The target is adenosylmethionine decarboxylase, an enzyme of polyamine synthesis. The site consists mostly of loops, rich in polar and acidic residues, beside a helical stretch with hydrophobic side chains. The binder is a nanobody. All structures and outcomes here come from computation, and none has been measured in a laboratory.

Target sequence: MQGLHLIADLYQCECNPKFLLDRDVLESKCVQFCQDAGLTPLGAYFYQFTHDTGEQAGVTGTVVLAESHVAIHTWPETGAVTLDIYVCNFSRDNSDRARAVYDKLVAMLKPGQIQAQDIMRGELPLAAAA

Starting nanobody: QWQLVESGGGLVQAGGSLRLSCTASGFTSSILYMGWYRQTAGNEREWVAFIFSGGHKTYADSVKGRFTISRDNAKNTVYLQMNSLKPEDTAVYYCATYTPEGGRPVEYWGQGTPVTVSS

Predicted structure:
């Protein structure tokens, strides 16, 4: 039940603006990258934000994987993206597949700066010295 | 009625410069993003440069370092400064804008301004 959770904040993304703005384009790329990495998409839901003032609020979405999920949220006004990729390694190690999806997303979005963490999930804590 | 008017295209020798402009008028929604695409005969339009309302700019790899996008909010005008032009920059350049409508962006296009870069 262990898994790898990749968490990243991408800043000043210098990509094709449709990757930040267009729900259908971003969904298609996320699903394609998961399939190409050998993960198993089961479904996806992507939502296009707009403000009442007409300002673009970005896209948020999730790809549901048999191995867990990819989630992404864009802020076009600043060129920012937050993403996370979680894969369970119960029956096989999917860590390299998760990193492949991450690498493809980063290459597509072309961030100027990245803040990222790798987190191991799904282990029961033995001793939080609480 | 909305209008996007491009100008500044023309014939220029390789290594030269041009400045395109696009003025937007008649839009009822806020214009959040403006930019430029280009198209050669028999090909799809390709992204060149966009400027977001917050000032964030994006450029296609093929034009980075040579093209600069800027915006004059008082005139509702976007500019594309094209330096070090190459023959492969020859295209019709279209001004474009995105506005949000019902949960998806809607693209609006100008008529296009031709740019020819001779070798």
């Amino acid at each position: 039940m262990q898994g790898l959770h990749l968490i990243a904040d991408l800043y000043q993304c210098e990509c094709n603006p449709k990757f930040l703005l267009d729900r259908d384009v971003l969904e298609s790329k996320c699903v394609q990258f998961c399939q190409d990495a050998g993960l198993t998409p089961l479904g996806a839901y992507f939502y296009q934000f707009t403000h009442d003032t007409g300002e673009q609020a970005g896209v948020t979405g999730t790809v549901v994987l048999a191995e867990s999920h990819v989630a992404i949220h864009t802020w076009p006004e600043t060129g920012a993206v937050t993403l996370d990729i979680y894969v369970c390694n119960f029956s096989r190690d999917n860590s390299d597949r998760a990193r492949a999806v991450y690498d493809k997303l980063v290459a597509m979005l072309k961030p100027g700066q990245i803040q990222a963490q790798d987190i191991m999930r799904g282990e029961l804590p033995l001793a939080a010295a609480a | 009625q909305w209008q996007l008017v491009e100008s500044g295209g023309g014939l220029v020798q390789a290594g030269g410069s041009l400045r395109l402009s696009c003025t937007a008028s008649g839009f009822t929604s806020s214009i959040l993003y403006m930019g430029w695409y280009r198209q050669t005969a028999g090909n799809e339009r390709e992204w060149v440069a966009f400027i977001f309302s917050g000032g964030h700019k994006t450029y296609a790899d093929s034009v980075k370092g040579r093209f600069t996008i800027s915006r004059d909010n008082a005139k509702n005008t976007v500019y594309l400064q094209m330096n070090s032009l190459k023959p492969e920059d020859t295209a019709v350049y279209y001004c474009a804008t995105y506005t949000p409508e019902g949960g998806r962006p809607v693209e609006y296009w100008g008529q296009g301004t031709p740019v020819t870069v001779s070798s």

Numbering runs sequentially along each chain, without an antibody scheme. Residues belong to the nanobody unless marked as the target's. Each candidate is built from, and compared with, the best design so far, called the incumbent.

## Candidate 1: L32R/H56L

L32 in CDR1 rests against target Q56. H56 in CDR2 lies against target Q12, T78 and G79, hydrogen bonding to Q12 and the target's C13 backbone.

The candidate ranks far lower, and no reliable binding geometry emerges. Leucine cannot make histidine's side-chain hydrogen bonds, a plausible cause, although L32R may contribute.

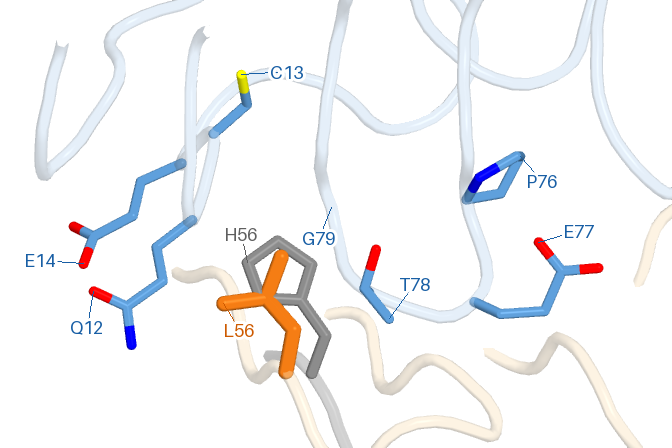
H56L near target Q12, C13 and T78, with the old side chain gray, the new one orange and target residues blue. Throughout, dashed lines are the polar contacts of just the one model drawn; the text goes by what most predictions agree on, which may be fewer bonds.

## Candidate 2: S29F/Y33R

In CDR1, S29 has no consistent partner, while Y33 leans on target L21.

This pair is predicted to be very harmful, leaving the nanobody's placement uncertain. A charged arginine probably suits the hydrophobic L21 poorly, but its effect cannot be separated from that of S29F.

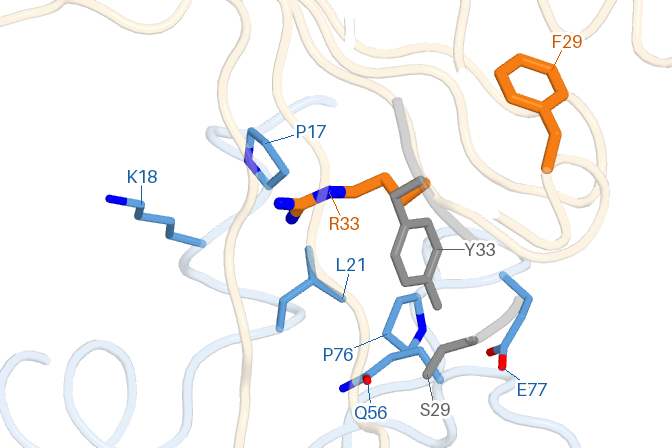
S29F/Y33R overlaid on the earlier pose, near target P17, L21 and Q56.

## Candidate 3: Y33T/G54V

These substitutions replace Y33, which contacts target L21, and CDR2's G54, which grazes target E77.

The ranking hardly moves, so the incumbent stays. T33 scarcely reaches target L21, V54 settles against target E77, and H56 loses its hydrogen bond to target Q12. The gain may offset the losses.

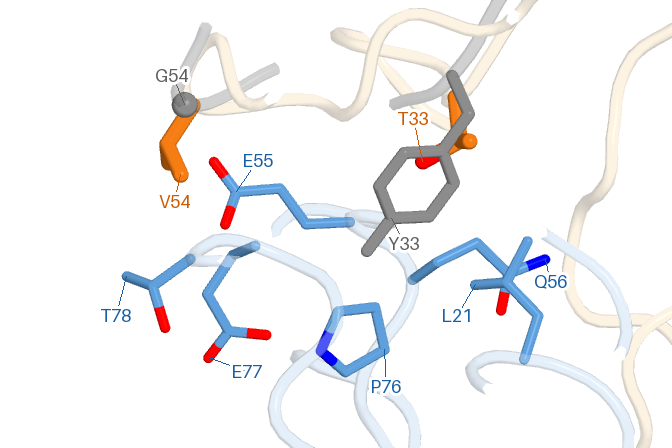
Y33T/G54V with target L21 and E77.

## Candidate 4: L32S/F50W

L32 touches target Q56, and F50 in CDR2 sits against target P17.

The pair is predicted to be harmless, but brings no advantage and is not kept. S32 hydrogen bonds to target E55, W50 spans target P17 and L21, and T58 gains a hydrogen bond to the target's C15 backbone. Extra contacts need not raise a design's rank.

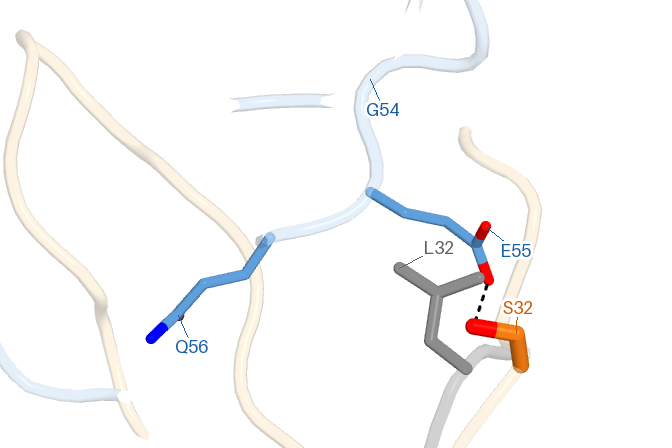
L32S beside target E55 and Q56.

## Candidate 5: F50L/H56M

Two CDR2 rings are replaced: F50, against target P17, and H56, hydrogen bonded to target Q12 and C13.

In silico, the candidate underperforms badly and yields no dependable complex. Methionine, like leucine, lacks histidine's polar ring, which may explain the drop, though F50L could share responsibility.

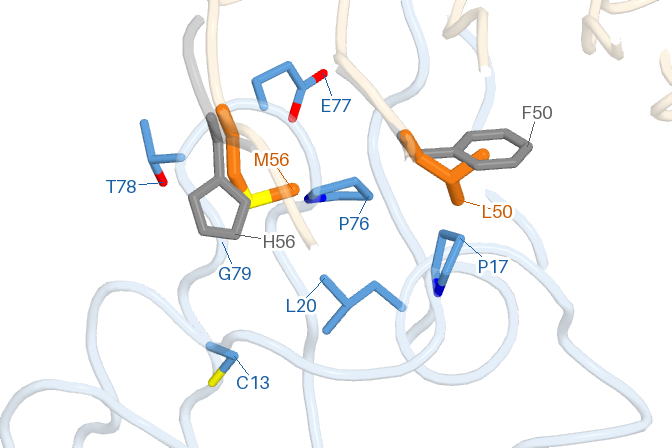
F50L/H56M overlaid on the earlier pose, near target C13, P17 and T78.

## Candidate 6: Y98W/P100N

In CDR3, Y98 contacts target L21, and P100 meets target T50 and G54.

This candidate ranks higher and becomes the incumbent. W98 covers target L21 and D22, while N100 stays against target T50 and hydrogen bonds to the target's F49 backbone. The broader ring, the new amide or both may help, even though H56 loses its bond to target Q12.

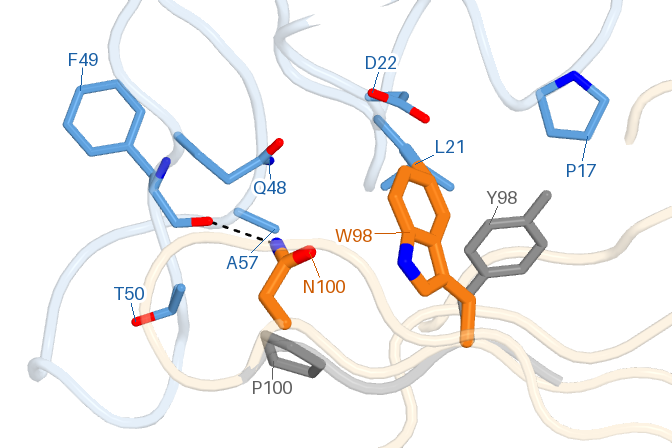
Y98W/P100N with target L21, D22, F49 and T50.

## Candidate 7: F52I/W98V/N100T

F52 in CDR2 nestles among target P17, L21 and P76. W98 covers target L21 and D22, and N100 engages target F49 and T50.

Together the substitutions are predicted to be harmful. I52 only brushes target P76 and E77, V98 has no stable partner, and T100 skims target H51 and D52. The smaller side chains probably cannot reach far enough.

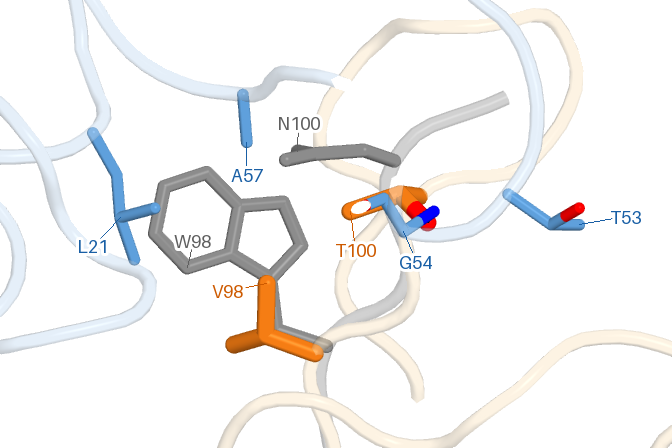
W98V/N100T near target L21, T53 and G54, with the old binder overlaid on the new pose.

## Candidate 8: F50I/Y59R

F50 lies against target P17, while Y59, also in CDR2, just reaches target E14.

The candidate ranks about level, and the incumbent remains. Both new residues keep those contacts, F52 adds target L20, and T58 hydrogen bonds to the target's C15 backbone. Position 50 apparently accepts a hydrophobic side chain without a ring here.

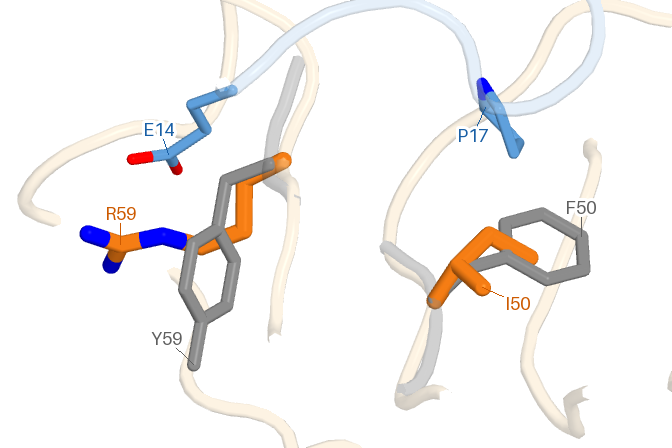
F50I/Y59R with target E14 and P17.

## Candidate 9: S29D/T99R/P105Q

S29 now grazes target D52. In CDR3, T99 lacks a regular partner and P105 rests on target D22 and Q48.

The trio outperforms the incumbent in silico and is carried forward. The nanobody shifts, with Q105 hydrogen bonding to the target's G54 backbone and lying along target E55 and Q56. D29 and R99 only brush target T53 and E55, respectively.

Elsewhere, Y33 gains a hydrogen bond to the target's Q56 backbone, L32 meets target E55, and F50 reaches target L21. W98 leaves that leucine, and N100 loses its bond to target F49. The benefit may come from this broad rearrangement around the target loop.

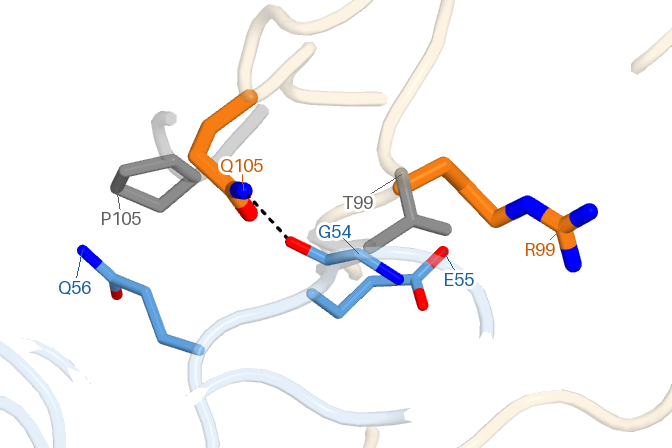
T99R/P105Q near target G54, E55 and Q56, with the old binder overlaid on the new pose.

## Candidate 10: L32K/H56L

L32 now contacts target H51 and E55. H56 sits against target Q12, T78 and G79 and bonds to the target's C13 backbone.

A much lower rank follows. K32 keeps leucine's partners, but L56 retains only target Q12. Hydrogen bonds from S53 and G54 to target E77, and from T58 to target C15, also vanish. With the losses concentrated in CDR2, H56L is the likelier cause.

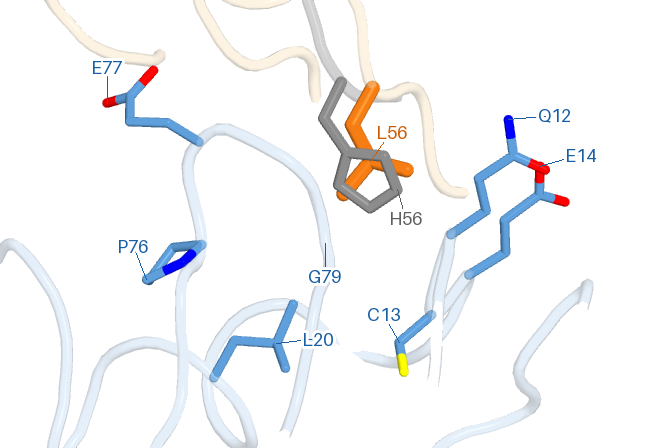
H56L among target Q12, C13, E77 and G79.

## Candidate 11: F50I/S53P

F50 spans target P17 and L21. S53 in CDR2 hydrogen bonds to target E77 through both backbone and side chain.

The pair ranks far below the incumbent, without a trustworthy placement. Proline lacks both serine's hydroxyl and a backbone NH, making it the main suspect. F50I was tolerated in candidate 8, although that preceded the shift.

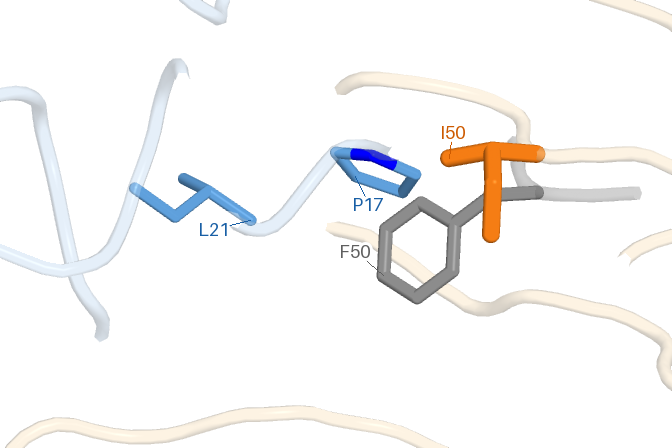
F50I beside target P17 and L21.

## Candidate 12: Y33R/S53M/G55T

Y33 contacts target L21 and the target's Q56 backbone. S53 bonds to target E77, which nearby G55 only skims.

These substitutions are predicted to be strongly harmful. The modelled complex is too uncertain for contacts to explain why, but Y33R again accompanies a steep fall.

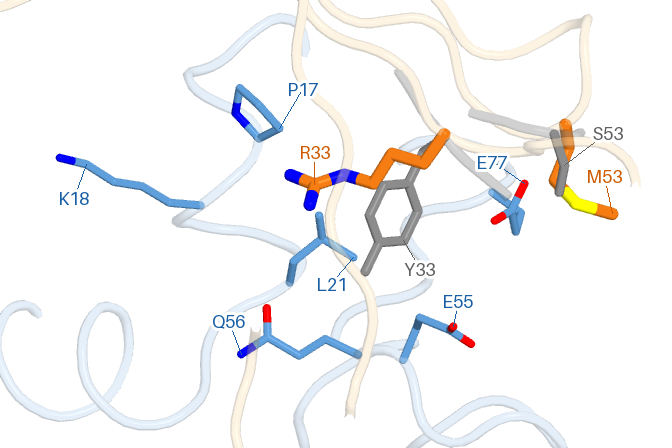
Y33R/S53M overlaid on the earlier pose, near target L21, Q56 and E77.

## Candidate 13: S53R/T58P

S53 hydrogen bonds to target E77. T58, further along CDR2, touches target E14 and C15 and bonds to the latter's backbone.

The pair is predicted to be helpful, giving a new incumbent. R53 keeps only the backbone bond to target E77, and P58 rests on target E14. New hydrogen bonds join the H56 backbone to the target's E77 backbone, and the Y59 backbone to target E14, against which K64 now lies. Proline may steady this segment, and arginine may suit the acidic surroundings, though it shows no salt bridge.

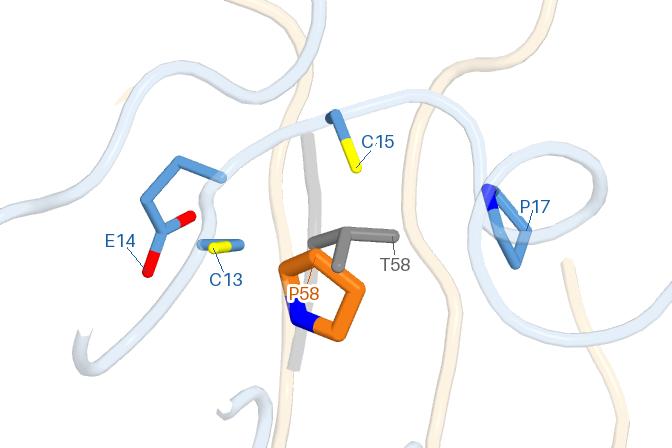
T58P near target E14 and C15.

## Candidate 14: Y33R/W98Y/Q105V

Y33 engages target L21 and Q56, and W98 now lies against target K18. Q105 touches target Q56 and bonds to the target's G54 backbone.

The candidate underperforms severely in silico, and no clear arrangement is found. Y33R is a recurring suspect, but valine also cannot reproduce glutamine's side-chain hydrogen bond.

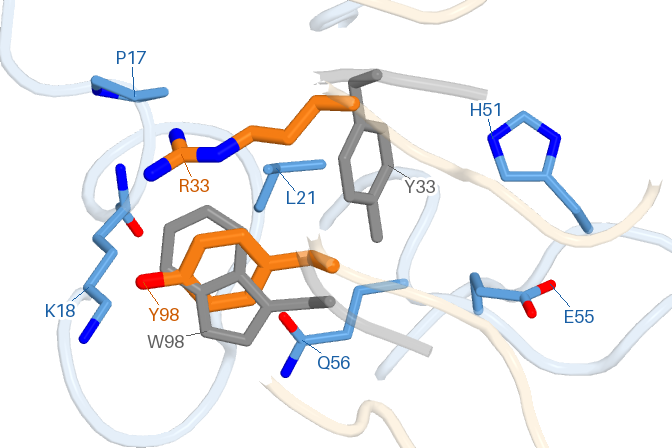
Y33R/W98Y overlaid on the earlier pose, near target K18, L21 and Q56.

## Candidate 15: P58T/N100P

P58 contacts target E14. N100 runs along target T53, G54 and E55, bonding through its side chain to the T53 backbone and through its own backbone to E55.

This pair ranks much lower. P100 still touches target G54 and E55 but makes neither hydrogen bond. T58 keeps target E14, yet the backbone bonds gained in candidate 13 disappear. Either set of losses could account for the fall.

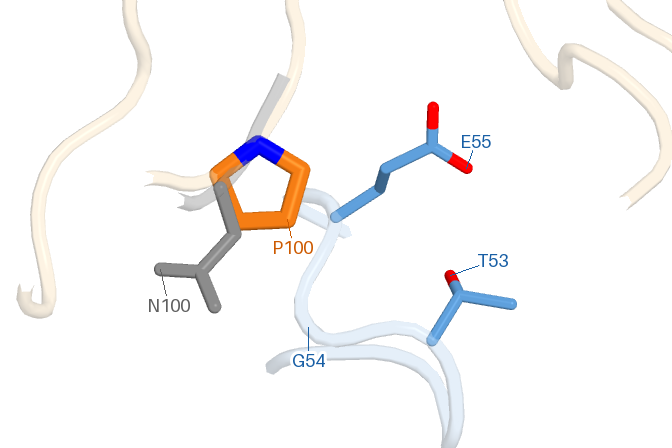
N100P with target T53, G54 and E55.

## The resulting design

Candidate 13 is the best overall and ranks far above the starting nanobody. It carries S29D/S53R/T58P/Y98W/T99R/P100N/P105Q, accumulated from candidates 6, 9 and 13, and its interface is predicted with confidence.

Final sequence: QWQLVESGGGLVQAGGSLRLSCTASGFTDSILYMGWYRQTAGNEREWVAFIFRGGHKPYADSVKGRFTISRDNAKNTVYLQMNSLKPEDTAVYYCATWRNEGGRQVEYWGQGTPVTVSS

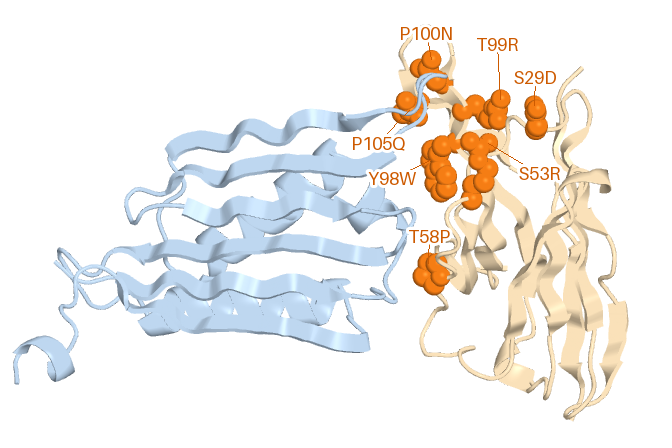
The final complex, with the target pale blue, the nanobody pale orange and substituted side chains as orange spheres.

## What this target wants

The predictions favor hydrophobic side chains around target P17 and L21, supplied by Y33, F50, F52 and framework W47, with W98 alongside on target K18. Position 50 appears to allow some variation in size.

On the target's loops, they favor hydrogen bonds, many involving backbone. H56 engages target C13, the backbone at positions 53, 54 and 56 meets target E77, and the amides N100 and Q105 follow target T53 to Q56. Proline at 58, introduced with R53, accompanies added backbone bonding. Salt bridges link R99 to target E55 and framework D61 to target K110.

They disfavor combinations that put arginine at 33, leucine or methionine at 56, or proline at 53 or 100, or that shrink 52, 98 and 100 together. No substitution was tried alone, so each of these preferences remains an inference.